The target is a cupin domain-containing protein from Methanomicrobia. Its binding site is a largely hydrophobic surface of β-strands, bordered by loops and a short stretch of helix.

Target sequence: MVDLIDHFDIQGRIEYDENAPVKHDLLKTEWFNAVLVCLEAGQEIPPHPEPYAVLFIVLDGEGTITVGIERYDVTPTHVIFAPQGSVRGIAPRTRMSILGIQQPH

The starting design is an 80-residue minibinder: SIEEMIAMEEKIARIIAPLVDRVLYLLRELGRVKKRISENPTEEDKEEARRIVKELEFLAPLLFAYGDELAERKAARRAQ

A model of the two together, with the target as the first chain:
Amino acid sequence: MVDLIDHFDIQGRIEYDENAPVKHDLLKTEWFNAVLVCLEAGQEIPPHPEPYAVLFIVLDGEGTITVGIERYDVTPTHVIFAPQGSVRGIAPRTRMSILGIQQPH
Amino acid sequence: SIEEMIAMEEKIARIIAPLVDRVLYLLRELGRVKKRISENPTEEDKEEARRIVKELEFLAPLLFAYGDELAERKAARRAQ
């Protein structure tokens, strides 16, 4: 029961840490995961591959999302899809909050 | 043609957009319902939370499928 109750107001879960990106698992299911990622300006997640697909939905702020060799300048509410196995990264220009809808993994 | 490829990509993006809007709406609603449950649990709110999650579980695979289609088409166009 605690696992079902300890989620979430997306706005109430937005939290920034000057030392590192903040990631918050909002929901984990058999069919998808929802993760909130909060980054201060300049707190990059370097491009790296992952085995799962993810849909990035920019909630606040602006910067660049990389998928493979493509770089996308993004603002709210841009949506970027990273296919299974692709390289992906986030380079915030401002403070950013991004929702990731991920394949389960 | 390149124009036809771009037009199809745009068509798929227009299908994805309302699905994303619905997912965002449902996640926000789930947050509101779970806050109510944490403050004063009721079976009505617990049932609503379960209904919201079930709809999200239906929508997410559609987003992945359309996302894959769009990515494949973009890759094919860029190989031109």

The binder's first helix lies against target residues Phe8, Ile57, Val79, Leu99 and Ile101. Its second helix runs from the target loop carrying Thr29, Trp31 and Phe32 toward Leu55 and Phe81. All the structures and effects described here come from computer models, and none has been tested in the laboratory. Each mutant is made from, and compared with, the best design so far, called the baseline.

What does R28Y, in the binder's first helix, do to binding?

Prediction: affinity falls. Arg28 only grazes the target's Ile10, whereas the tyrosine rests against it. Far away, however, the salt bridge between binder Arg78 and target Glu70 disappears. A local gain in packing may not make up for a disturbance elsewhere.

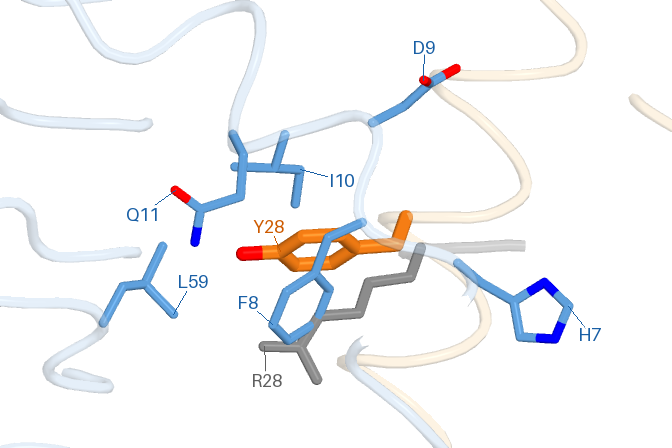
R28Y near target residues Phe8, Asp9 and Ile10, with the old side chain in gray, the new one in orange and the target's residues in blue. Here and below, any dashes link polar atoms that lie close in one sampled model; only those that persist from model to model count as bonds in the text.

How does the second helix respond to D68I?

Prediction: affinity drops sharply. Asp68 lies against the target's Phe81, which might seem a natural partner for isoleucine, yet the mutant cannot be placed on the target with confidence. This position may favor a polar group, or may have trouble accommodating a side chain that branches so near the backbone.

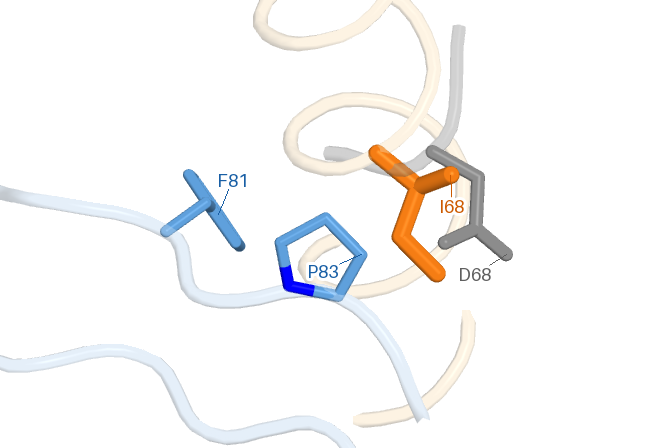
D68I beside target residues Phe81 and Pro83.

What follows from L63F, also in the second helix?

Prediction: there is a large loss of affinity. Binder Leu63 meets the target's Leu55, and with phenylalanine no reliable pose emerges. Both side chains are hydrophobic, so the likely difficulty is shape: a broad, rigid ring may not fit where leucine does.

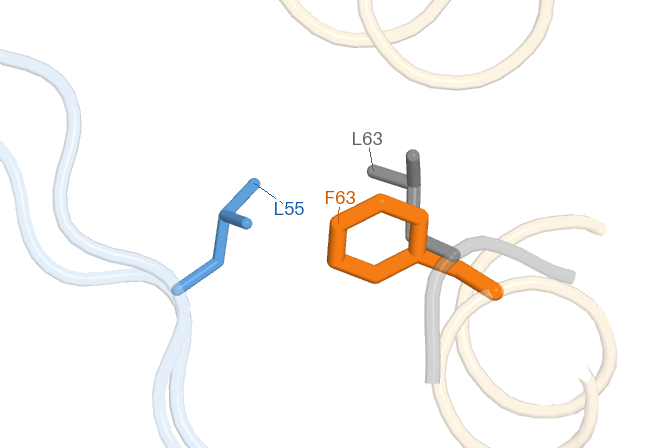
L63F beside target residue Leu55.

Does it matter if G31A adds a methyl group to the first helix?

Prediction: affinity is essentially unchanged. Gly31 brushes the target's Phe8 and Asp9, while alanine settles against Ile10. Meanwhile, binder Leu27 loses its contact with target Phe8, and binder Lys34 no longer packs against target Leu4. The gain and the losses appear to cancel, and the starting design remains the baseline.

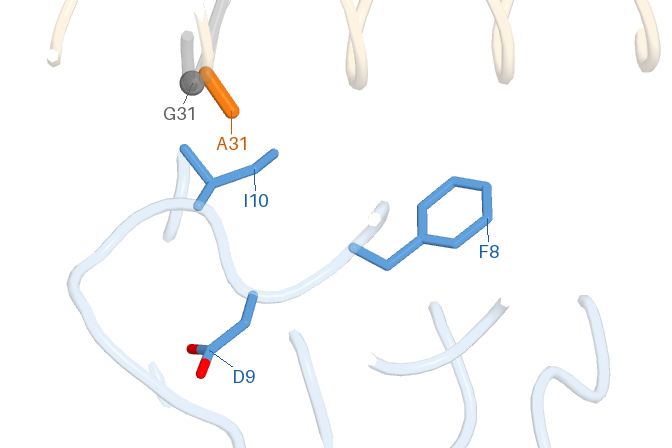
G31A near target residues Phe8, Asp9 and Ile10.

What is the effect of L24D, in the first helix?

Prediction: affinity falls steeply. Leu24 sits against the target's Ile57, and the aspartate mutant has no dependable pose. A carboxylate pressed onto a hydrophobic strand must shed water and gets little in return, which probably explains the loss.

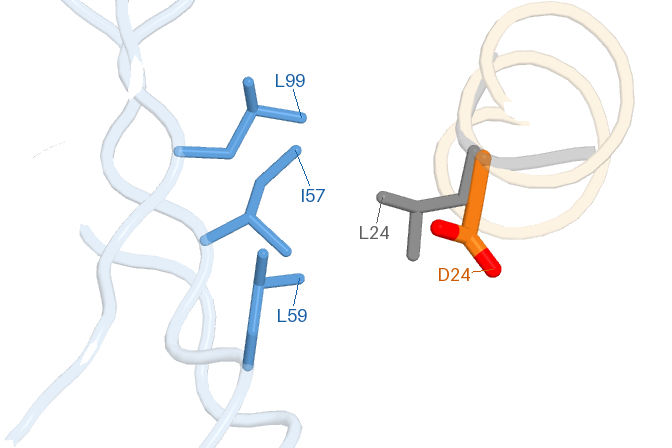
L24D, with the mutant laid onto the earlier design's pose, near target residues Ile57, Leu59 and Leu99.

Where does the pair E29R and D68N, one in each helix, take the design?

Prediction: affinity rises. Neither glutamate nor arginine at binder position 29 keeps a steady contact with the target. At position 68, aspartate's packing against target Phe81 gives way to asparagine's light touch on Phe81 and Pro83. Removing a charge beside an aromatic ring while staying small and polar could help, as could the shift in the binder's overall charge. Neither substitution can be credited alone, and both enter the baseline.

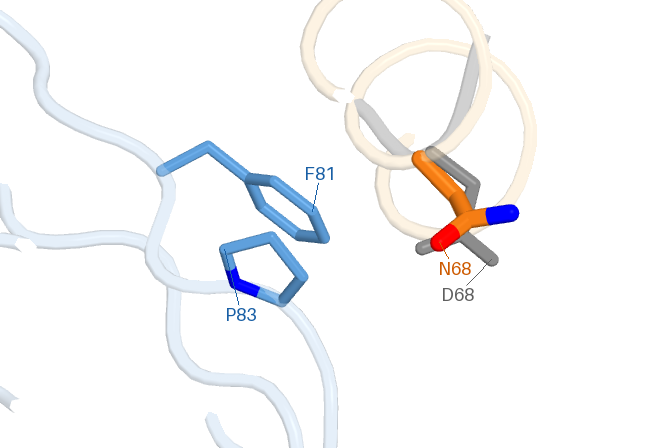
D68N beside target residues Phe81 and Pro83.

What happens when L30D and K35I are combined in the first helix?

Prediction: the mutant loses a great deal of affinity. In the baseline, Leu30 leans on the target's Leu27, a contact that aspartate gives up. Lys35 has no steady partner, but isoleucine there reaches target Ile10, Ile14 and Leu59, and the whole binder shifts.

Binder Leu24 trades target Ile57 for Thr77, binder Leu63 gains target Phe81, and binder Asn68 forms a hydrogen bond to the backbone of target Gln84. Binder Leu27 and Glu57 lose target Leu99 and Thr29, respectively. The new contacts seem a poor exchange for the original arrangement, though the blame cannot be divided between the substitutions.

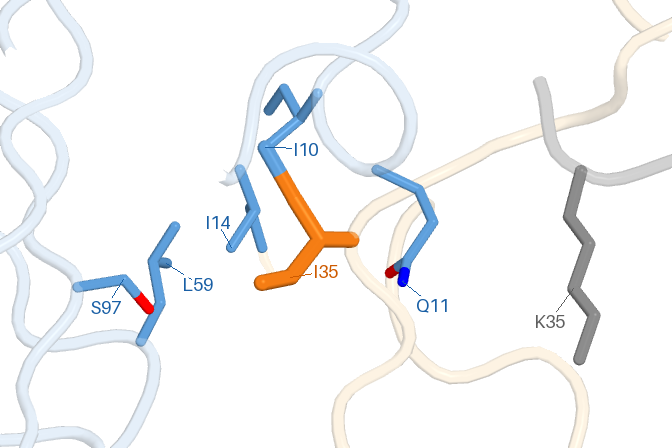
K35I, with the old binder laid onto the new pose, near target residues Ile10, Ile14 and Leu59.

How much difference does V53T make in the second helix?

Prediction: affinity falls by a wide margin. Val53 contacts the target's Leu27, whereas threonine merely skims target Leu4, and the binder's own Leu27 comes away from target Leu99. Threonine has nearly the shape of valine, with a hydroxyl in place of a methyl, so polarity is the likely cause.

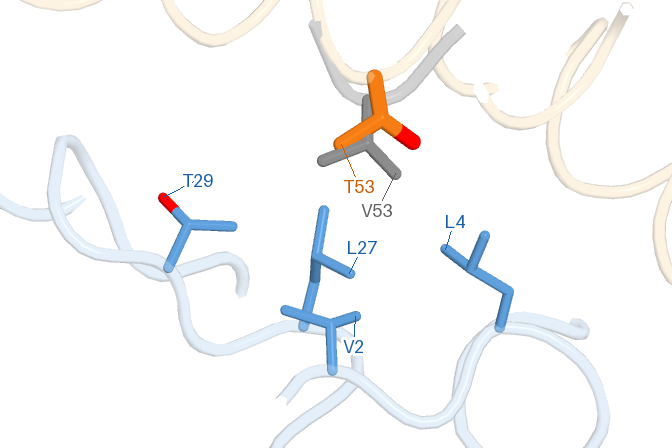
V53T near target residues Leu4, Leu27 and Thr29.

How does the first helix fare with V20D and G31Y together?

Prediction: affinity is greatly reduced. Val20 normally covers the target's Ile57 and Val79, and Gly31 just reaches target Asp9, but the double mutant finds no convincing pose. Aspartate would bring charge onto a hydrophobic patch, and tyrosine would demand far more room than the alanine tolerated earlier. Either could be responsible.

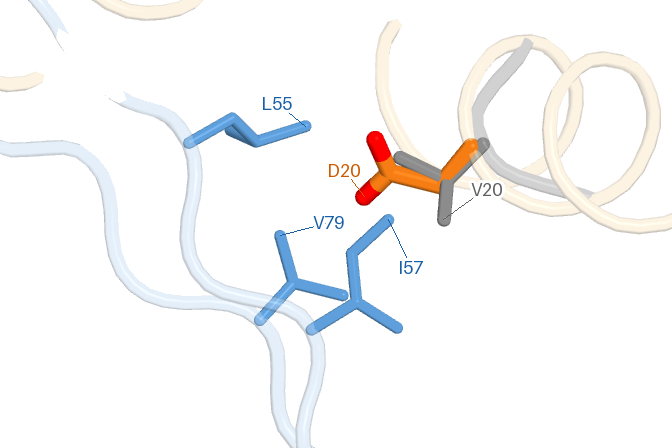
V20D, with the mutant laid onto the earlier design's pose, near target residues Leu55, Ile57 and Val79.

What comes of P18A, in the first helix?

Prediction: affinity goes up. Neither residue makes a lasting contact with the target, and binder Ala71 and Arg78 even lose their packing against target Pro83 and Glu70. The contacts therefore do not explain the gain. Proline lacks the backbone NH needed for helical hydrogen bonding, so alanine may give a more regular helix. P18A joins the baseline.

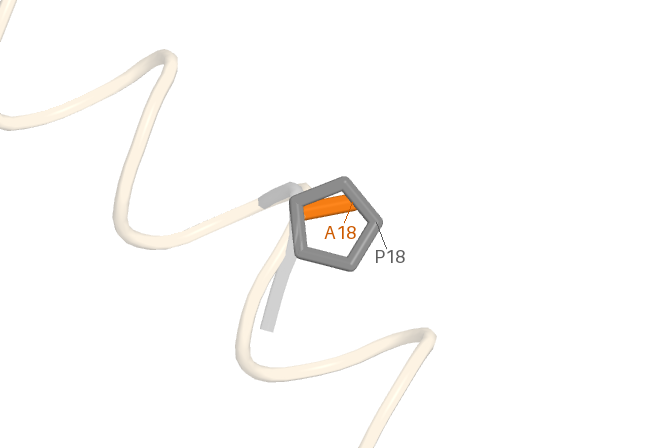
P18A, with no target residue close enough to be drawn.

Does K35R, exchanging one positive side chain for another, change anything?

Prediction: affinity holds about level. Neither lysine nor arginine at this first-helix position engages the target steadily, so the substitution presumably leaves the interface as it is. The baseline keeps lysine.

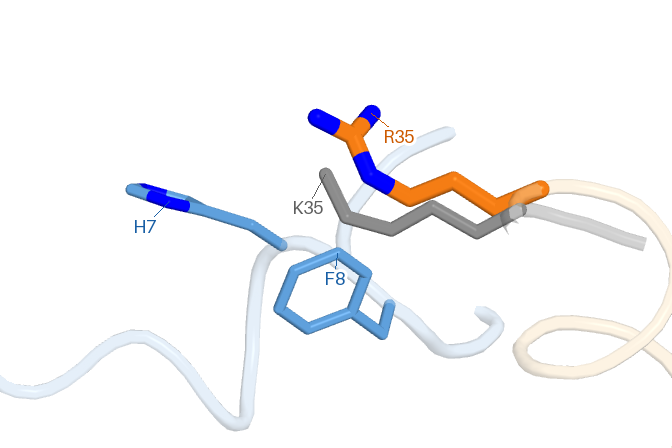
K35R near target residues His7 and Phe8.

What do the neighboring substitutions L27I and R28Q do in the first helix?

Prediction: a large fall in affinity results. Binder Leu27 rests on target Leu99, but isoleucine meets target Ile10 instead. Position 28 stays peripheral, with arginine grazing target Asp9 and glutamine grazing Leu4 and Ile10. Isoleucine's different branching may suit the site less well, or the loss of arginine may matter, as the R28Y result also allows. This mutant cannot separate the two.

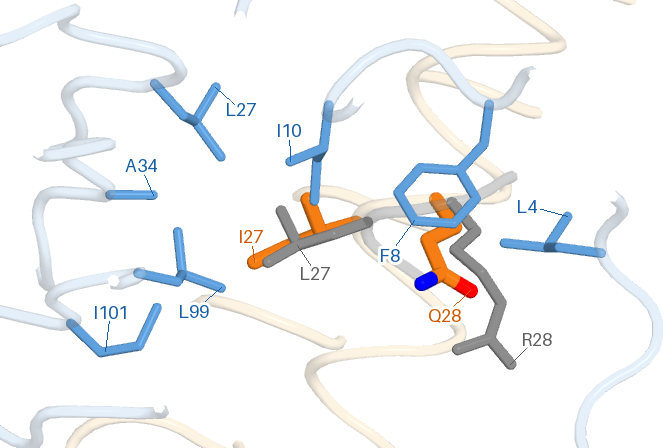
L27I and R28Q near target residues Leu4, Ile10 and Leu99.

Returning to binder position 24, what does L24H do?

Prediction: affinity declines sharply. Histidine replaces the leucine that lies against target Ile57, and no trustworthy pose is found. Since aspartate has the same effect and histidine is mostly uncharged, the problem seems broader than negative charge. The position probably needs a nonpolar side chain.

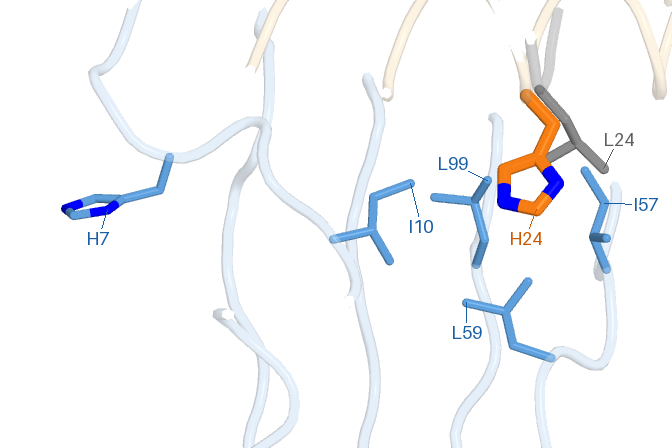
L24H near target residues Ile57, Leu59 and Leu99.

What about K54R, in the second helix?

Prediction: there is no appreciable change in affinity. Neither side chain holds a contact with the target, and the charge is preserved, which probably makes them interchangeable. The substitution is not carried forward.

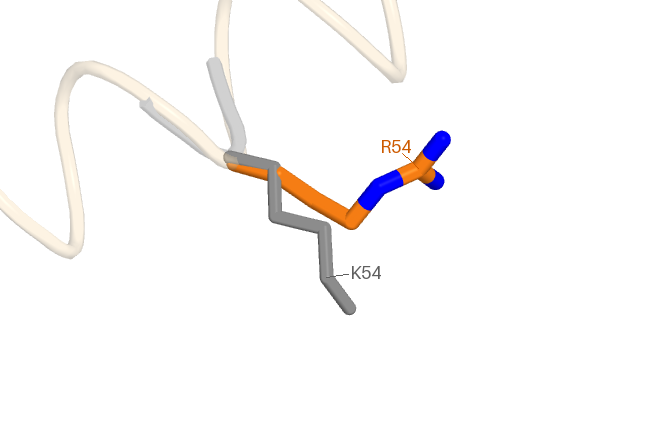
K54R, with no target residue close enough to be drawn.

How does P61M, further along the second helix, affect binding?

Prediction: the mutant gains affinity. Pro61 makes only glancing contact with the target's Trp31, whereas methionine lies against it. A flexible, sulfur-containing side chain suits an aromatic ring, and removing proline may also steady the helix. Both effects could contribute, and this mutant becomes the baseline.

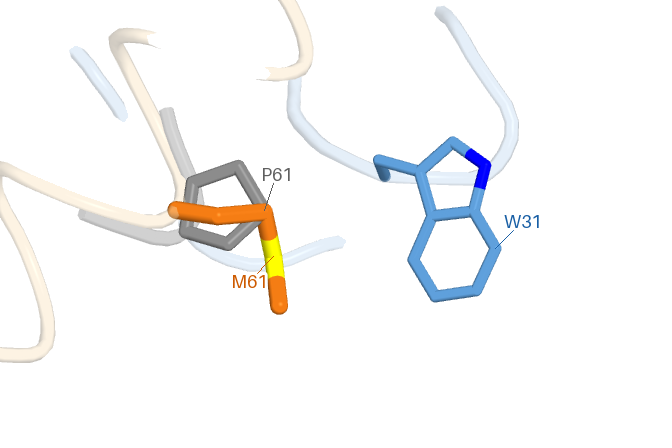
P61M beside target residue Trp31.

What does a larger ring do in the first-helix mutant Y25W?

Prediction: affinity stays much the same. Neither tyrosine nor tryptophan has a persistent partner on the target, so the added surface apparently goes unused. The baseline retains tyrosine.

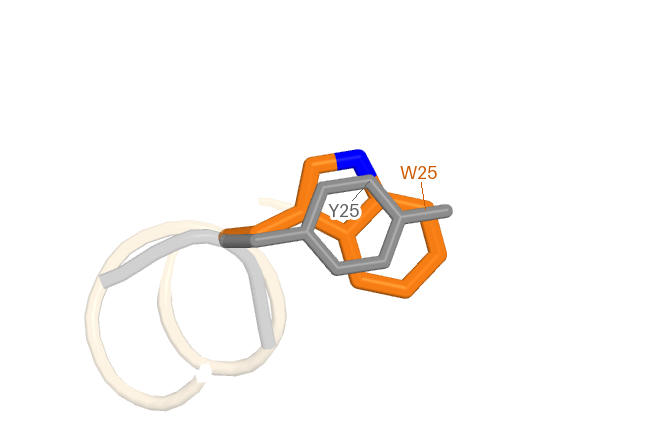
Y25W, with no target residue close enough to be drawn.

What results from pairing F64H with N68F in the second helix?

Prediction: affinity decreases. Binder Phe64 contacts target Phe32, Ile101, Gln102 and Gln103. Histidine keeps the latter three and adds a hydrogen bond to the Ile101 backbone, but loses Phe32. At binder position 68, phenylalanine contacts target Phe81, as asparagine does in the current baseline. Elsewhere, binder Leu24 gains target Leu59, while binder Met61 loses target Trp31.

Weaker packing against the target's aromatic loop may outweigh the hydrogen bond. Phe68 could also contribute, given the earlier result with isoleucine there.

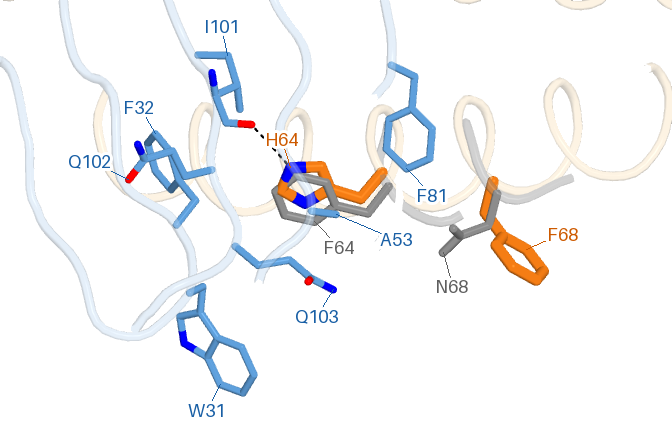
F64H and N68F near target residues Trp31, Phe32, Phe81 and Ile101.

The best design overall carries P18A, E29R, P61M and D68N. Its predicted affinity is far above that of the starting design, and its interface is modelled with confidence.

Final sequence: SIEEMIAMEEKIARIIAALVDRVLYLLRRLGRVKKRISENPTEEDKEEARRIVKELEFLAMLLFAYGNELAERKAARRAQ

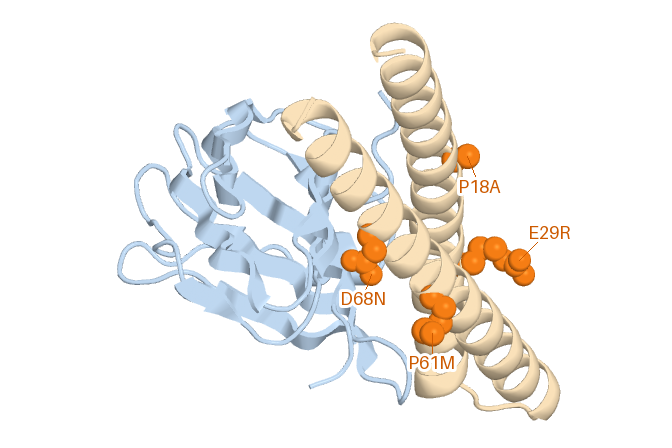
The whole final complex, with the target in pale blue, the binder in pale orange and the side chains that differ from the start as orange spheres.

What, then, does this target want from a binder? The predictions favor closely fitted hydrophobic side chains. In the final model, the first helix places Val20 against target Ile57 and Val79, Leu27 against target Ile10, and Leu30 against target Leu27. The second helix surrounds the target's Trp31 and Phe32 with Leu56, Glu57, Ala60, Met61 and Phe64, the last also reaching target Ile101 through Gln103. Binder Leu63 fits against target Leu55, and a small, neutral, polar residue at position 68 appears to suit target Phe81.

The predictions also favor keeping binder Leu24 and Val53, although neither is among the final model's main contacts, and replacing the helical prolines with alanine at 18 and methionine at 61. They argue against polar residues at binder positions 24 and 53, an aromatic ring at 63 and isoleucine at 68. On the less certain evidence of double mutants, they also discourage aspartate at 20 or 30, isoleucine at 27 and histidine at 64. Conservative substitutions at 25, 35 and 54 make little predicted difference.